Engineer: The target is a bacterial aldehyde-activating protein: METNLEGGCLCGAVRYSVSGPALHTGSCHCRTCRRASSAPELPFAQFATSAFAITRGYPARYRSSPEVVRTFCRTCGSPLTYQHNGKPDRLDIMTCSLDDPDRLPPAYRVWTSHKLSWAVIGDELPAYATTRPAV

The starting nanobody, numbered sequentially along its chain, is: QVQLQESGGGLVQAGGSLRLSCAASGSLSRFRVVGWYRQAPGKQRELVAVIDGGRTYYADSVKGRFTISRDNAKNTVYLQMDSLRPEDTAVYYCNAAPSVVSAREYWGQGTQVTVSS

Analyst: All structures and outcomes here are computed rather than measured, with each mutation's effect inferred from how a structure prediction model scores the interface.

Engineer: The first candidate changes the binder from Y to W at position 57, in CDR2, and from V to A at position 101, in CDR3. What happens?

Analyst: The pair is predicted to strengthen binding, giving the best design so far. Binder Y57 rests against target Y58, while the broader tryptophan also reaches target G57 and R74. Binder V101 presses against target F52, T81 and L91, whereas alanine makes only light contact in that area. Wider aromatic coverage or reduced crowding could help, but the two effects cannot be separated here.

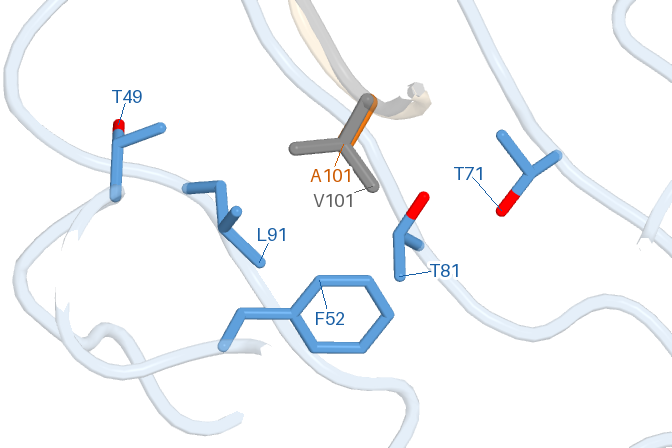
V to A at binder position 101 near target F52, T81 and L91, with the old side chain gray, the new one orange and target residues blue. These views use one predicted model apiece and draw its polar contacts as dashes; the text goes by what most predictions agree on, which may be fewer bonds.

Engineer: From there, what about W to D at position 57 with A to V at position 101?

Analyst: That is a far poorer predicted binder, so both are dropped. Aspartate keeps contact with target Y58 but loses G57 and R74, while valine again meets target F52, T81 and L91. Losing the ring, restoring the bulk, or both may be responsible.

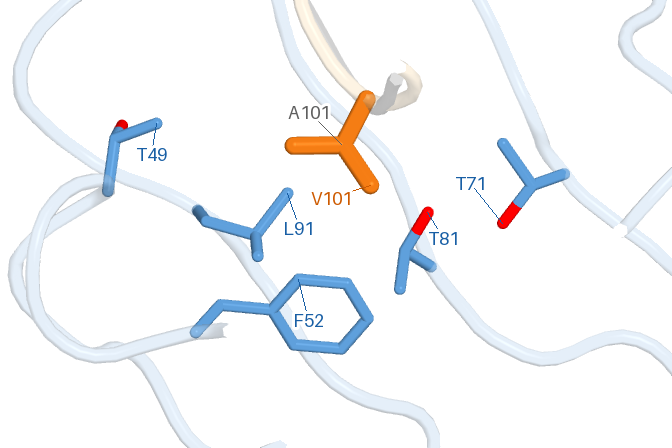
A to V at binder position 101, beside target F52, T81 and L91.

Engineer: How do S to I at position 99 and V to I at position 100 fare in CDR3?

Analyst: The candidate is predicted to bind much worse and is set aside. Binder I99 sits against target T49, which serine only grazes, and binder I100 keeps valine's partners, target I54, Y58, P59 and R61. Elsewhere, binder L47 loses target Y58 and binder R55 loses target R56, so the added bulk may shift how the nanobody sits.

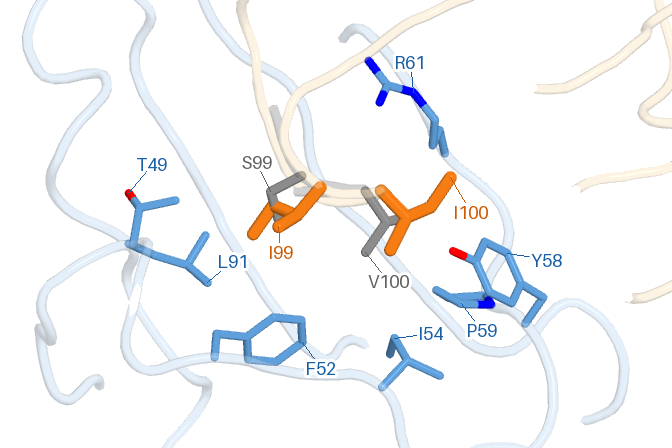
S to I at binder position 99 and V to I at position 100, with target T49, I54, Y58, P59 and R61.

Engineer: And V to L at position 33, in CDR1?

Analyst: It is inferior by the score, so valine stays. The longer leucine turns a glancing contact with target Y58 into a close one, but binder D52 loses its hydrogen bond to that tyrosine. The extra nonpolar contact probably does not repay the lost bond.

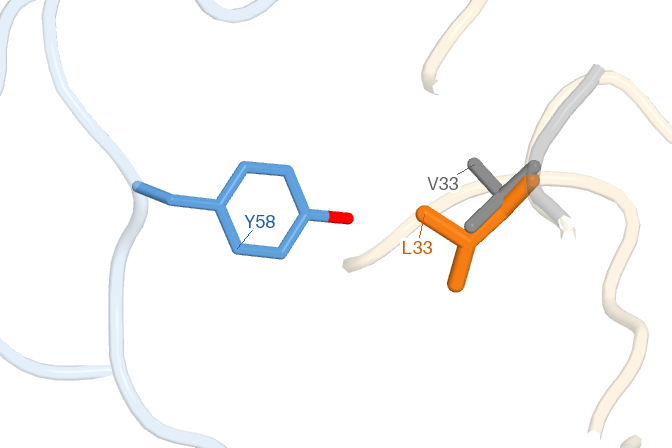
V to L at binder position 33, next to target Y58.

Engineer: What does S to K at position 99 do?

Analyst: It is predicted to weaken binding greatly and is not kept. Serine lies lightly against target T49 and F52, while the lysine candidate cannot be placed reliably on the target. A long, charged side chain may fit poorly here, but there are no dependable contacts to show why.

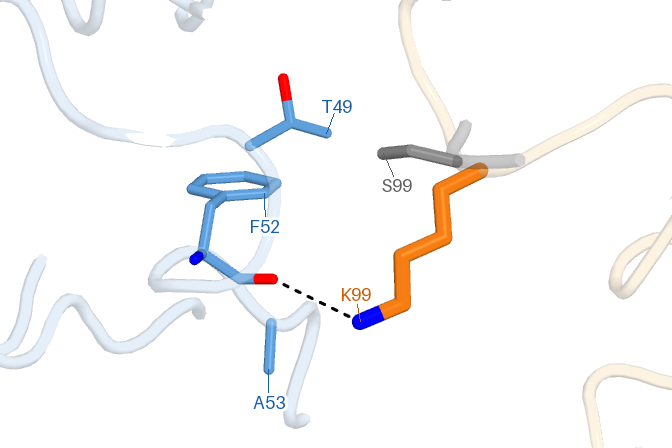
S to K at binder position 99, with target T49, F52 and A53.

Engineer: What about W to T at position 57?

Analyst: This is a poorer predicted binder, and tryptophan remains. Threonine only skims target G57 and Y58 and no longer reaches R74. Because this mutation comes alone, it suggests that the broad ring earns its place by covering a surface a small side chain cannot span.

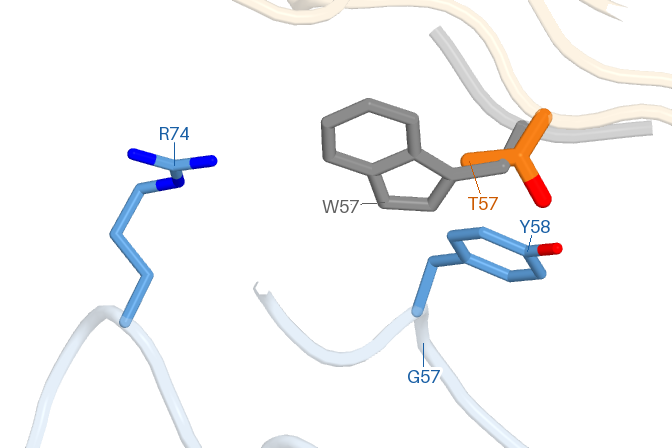
W to T at binder position 57, with target G57, Y58 and R74.

Engineer: How does A to T at position 103, in CDR3, compare?

Analyst: Predicted binding is about the same, so alanine is retained. Both residues form backbone hydrogen bonds to target R63 and Q83 and lie against target V69 and N85. Threonine adds contact with target V68, Q83 and H84, plus another hydrogen bond to Q83. The site appears to have room, though the contacts do not explain the lack of gain.

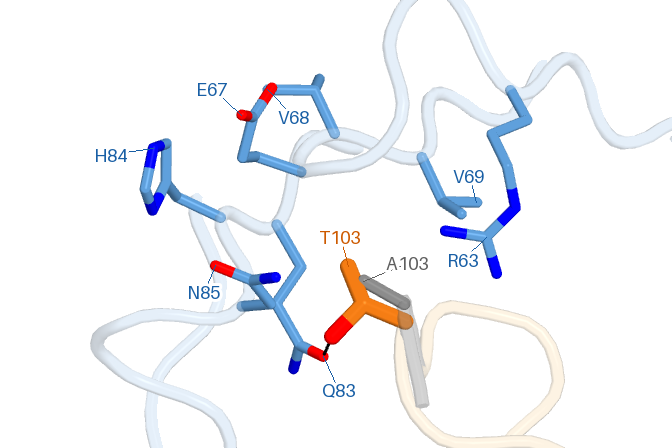
A to T at binder position 103, among target R63, V68, V69, Q83, H84 and N85.

Engineer: And S to N at position 99?

Analyst: This candidate is predicted to bind better and becomes the best design so far. Where serine hardly engages, asparagine hydrogen-bonds to the backbone of target T49 and F52 and nestles against T49. Its amide seems to have the reach and polarity for these main-chain groups. Next door, binder V100 also trades side-chain contact with target R61 for target F52.

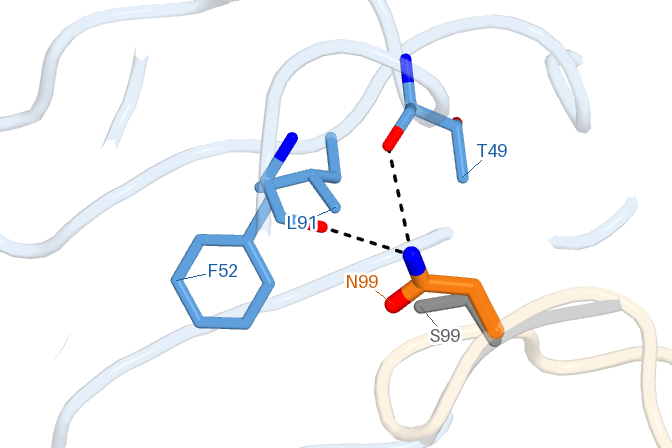
S to N at binder position 99, near target T49, F52 and L91.

Engineer: With binder N99 in place, what of R to T at position 32, in CDR1, and R to Y at position 55, in CDR2?

Analyst: The result is far inferior by the score, so both arginines stay. Binder R32 only brushes target A53, while binder R55 lies along target T55 and R56 and hydrogen-bonds to the backbone of target G57. The mutated complex is too uncertain to interpret, and neither mutation can be singled out.

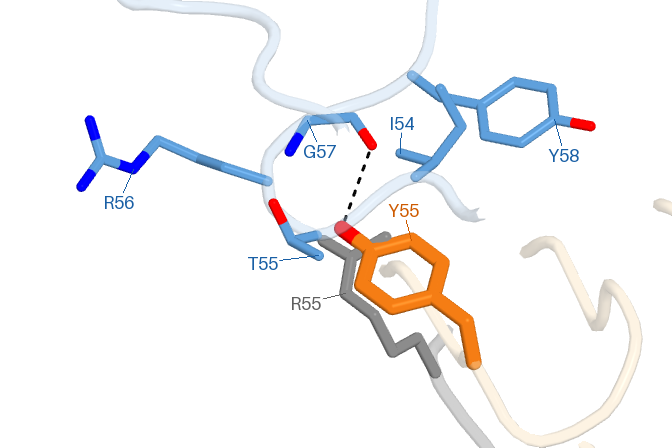
R to Y at binder position 55, with target T55, R56 and G57.

Engineer: What follows from R to N at position 104, in CDR3?

Analyst: Predicted binding is essentially unchanged, and arginine is kept. Asparagine settles against target N85, which arginine scarcely meets, and binder V100 regains side-chain contact with target R61. The positive charge here seems to matter little.

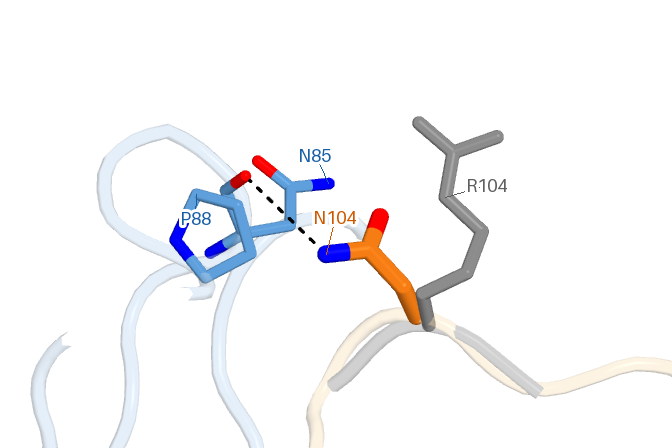
R to N at binder position 104, beside target N85 and P88.

Engineer: And S to Q at position 102, in the same loop?

Analyst: It is predicted to bind far worse, so serine stays. The backbone hydrogen bond to target R61 survives, and glutamine adds contact with target Q83 and a hydrogen bond to the backbone of target P88. However, binder V100 loses target F52. The longer side chain may disturb the loop, though the contacts do not account for so large a drop.

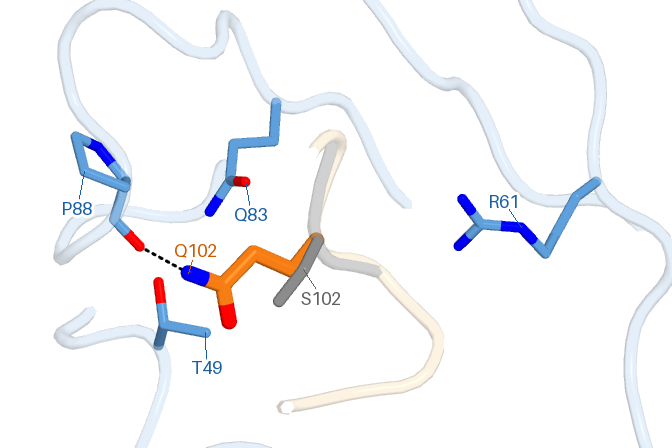
S to Q at binder position 102, with target R61, Q83 and P88.

Engineer: How about A to G at position 101 together with R to D at position 104?

Analyst: The candidate is about level by the score and is not adopted. Glycine gives up alanine's contact with target T81, and aspartate, like arginine, only grazes target N85. Binder N99 loses both hydrogen bonds, while binder S102 gains a backbone bond to target Q83 and binder A103 reaches target E67. These losses and gains may offset each other.

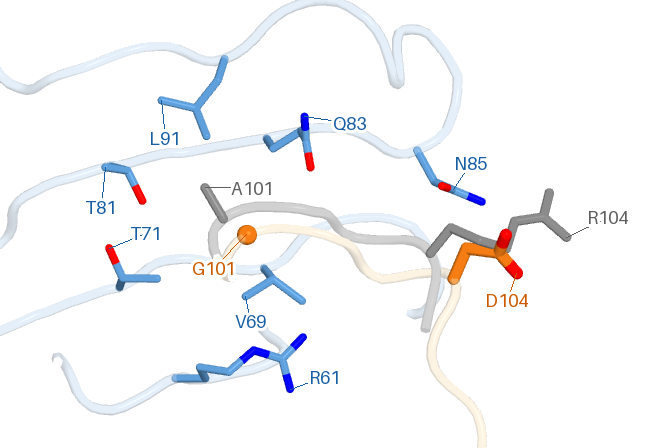
A to G at binder position 101 and R to D at position 104, with target R61, T81, Q83 and N85.

Engineer: What happens with D to L at position 52, in CDR2, and A to Y at position 101?

Analyst: Together they are predicted to weaken binding sharply, and both are discarded. Leucine still touches target Y58 but cannot make aspartate's hydrogen bond to it. Tyrosine at 101 meets target T49, F52 and L91 in place of T81, and binder N99 loses its bond to target T49. Either the missing polar group or the large ring could be costly.

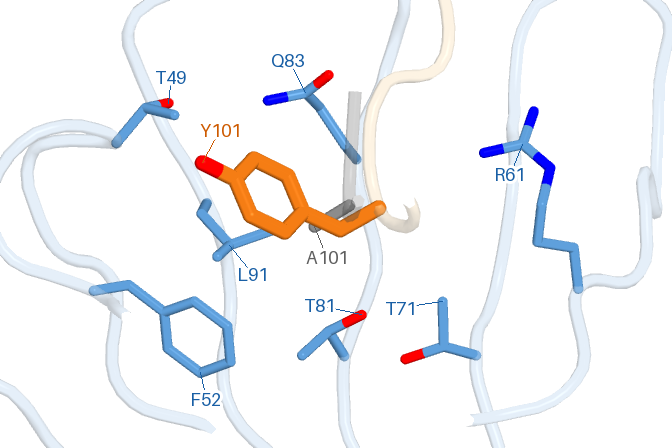
A to Y at binder position 101, among target T49, F52, T81 and L91.

Engineer: And V to A at position 100?

Analyst: That is a better predicted binder, and it is now the best design so far. Alanine keeps the contact with target Y58 and the backbone hydrogen bond to target R61, while giving up target F52, I54 and P59. Binder A103 gains contact with target Q83. A smaller side chain may let the loop seat more comfortably, despite touching less itself.

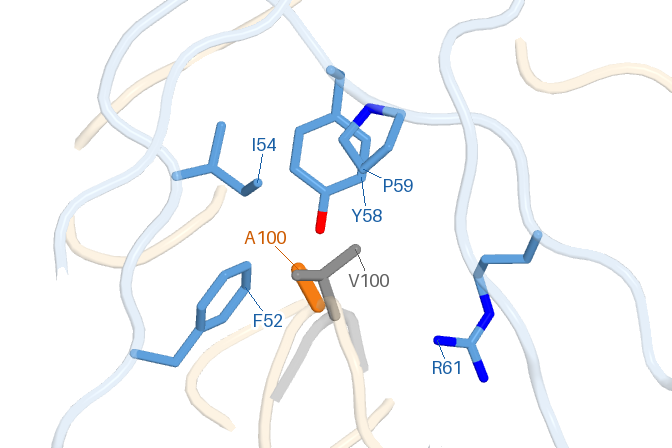
V to A at binder position 100, with target F52, I54, Y58, P59 and R61.

Engineer: On that design, what does D to K at position 52 do?

Analyst: It is predicted to bind much worse, so aspartate remains. The nanobody takes a different pose, with lysine hydrogen-bonding to the backbone of target A22 and leaning on target L23, instead of engaging target Y58. A longer, oppositely charged residue that cannot accept a hydrogen bond is probably incompatible with the original arrangement.

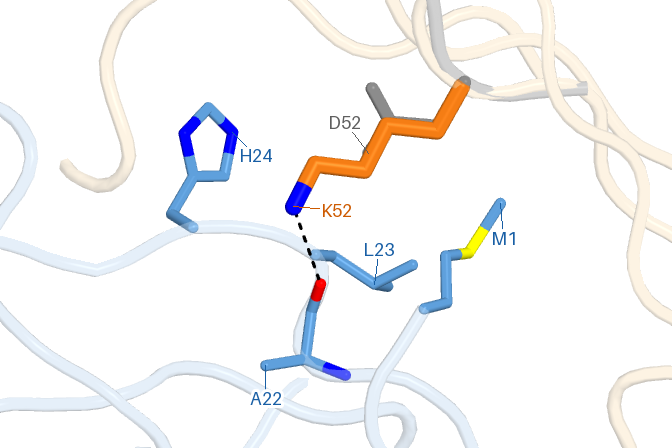
D to K at binder position 52, with the old binder laid onto the new pose near target A22, L23 and H24.

Engineer: What about N to I at position 99 with A to N at position 101?

Analyst: This candidate is greatly inferior by the score and goes no further. Isoleucine touches target T49 but cannot reproduce the amide's hydrogen bonds. Binder N101 adds a hydrogen bond to target T81 and contact with target T71 and L91, while binder D52 loses its bond to target Y58. The lost bonds, crowding at 101, or both could explain it.

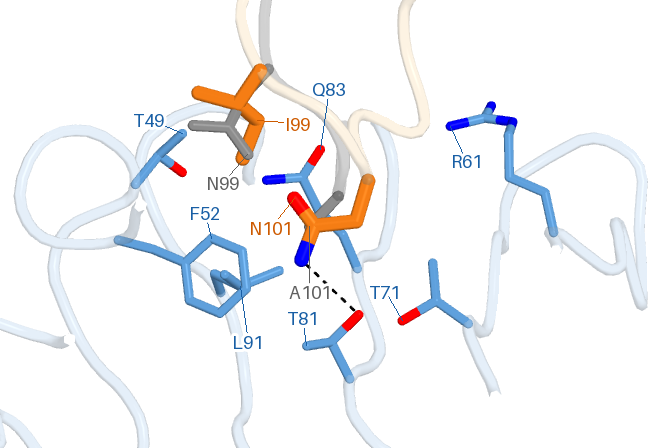
N to I at binder position 99 and A to N at position 101, with target T49, F52, T71, T81 and L91.

Engineer: And A to S at position 101 with S to D at position 102?

Analyst: The pair makes a much poorer predicted binder, so neither is kept. Binder S101 hydrogen-bonds to target T81 and exchanges contact with target F52 for L91. Binder D102 retains the backbone bond to target R61 but gains no salt bridge. The contacts do not explain the drop, though partly burying polar or charged groups is a possible cost.

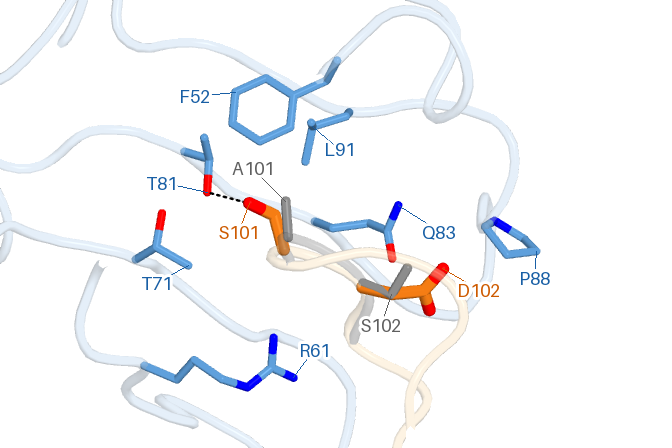
A to S at binder position 101 and S to D at position 102, near target F52, R61, T81 and L91.

Engineer: How do R to F at position 55 and E to M at position 105, in CDR3, fare?

Analyst: They are predicted to weaken binding and are left out. Phenylalanine lies against target R56 and G57 but lacks arginine's hydrogen bond to the G57 backbone. Methionine touches target R61 but forfeits glutamate's salt bridges to target R61 and R63. Each replaces polar pairing with nonpolar contact, and either could be the cause.

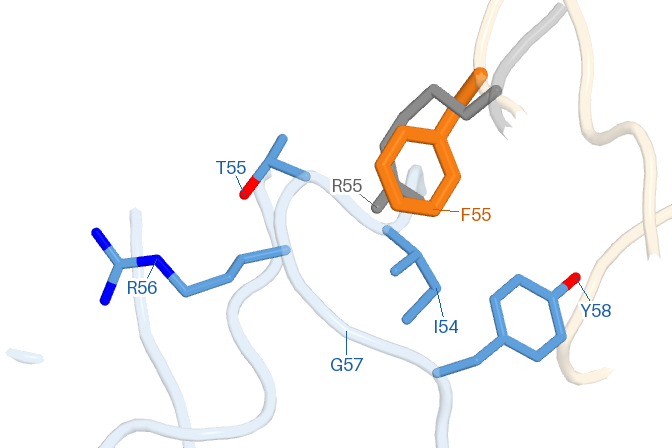
R to F at binder position 55, with target T55, R56 and G57.

Engineer: Which design is best overall?

Analyst: It carries Y to W at position 57, S to N at position 99, V to A at position 100 and V to A at position 101. It is predicted to bind far better than the starting nanobody, with a confidently modelled interface.

Its sequence is: QVQLQESGGGLVQAGGSLRLSCAASGSLSRFRVVGWYRQAPGKQRELVAVIDGGRTWYADSVKGRFTISRDNAKNTVYLQMDSLRPEDTAVYYCNAAPNAASAREYWGQGTQVTVSS

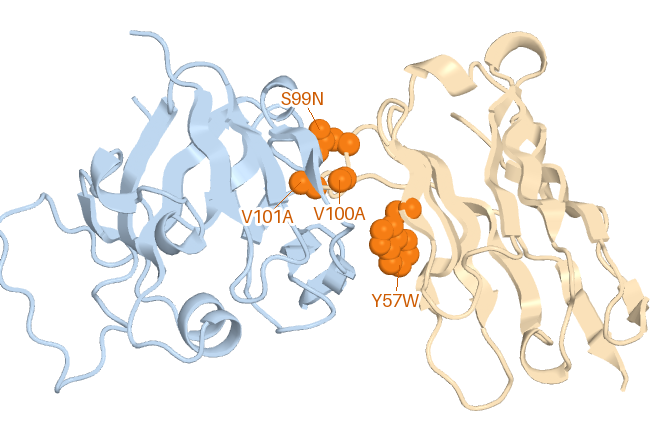
The whole final complex, with the target pale blue, the binder pale orange and side chains that differ from the start as orange spheres.

Engineer: What does this target want from a binder?

Analyst: The predictions favor surrounding target Y58 with binder L47, V50, a hydrogen-bond acceptor such as D52, and a broad aromatic such as W57. The favored design also keeps binder R55 bonded to the backbone of target G57, and binder E105 paired with target R61 and R63, although neither is tested alone.

In CDR3, they favor a short amide at binder position 99, facing the backbone of target T49 and F52, followed by small residues at 100 to 103. That stretch bonds through its own backbone to target R61, R63 and Q83. Alanine beats valine at 100, while the case for a small residue at 101 rests on paired mutations. Binder positions 103 and 104 tolerate the substitutions tried, without gain.

The predictions argue against lysine at binder positions 52 or 99, leucine at 33, glutamine at 102 and a small residue at 57. Less directly, they disfavor isoleucine at 99 and anything larger than alanine at 101, even when it adds contacts.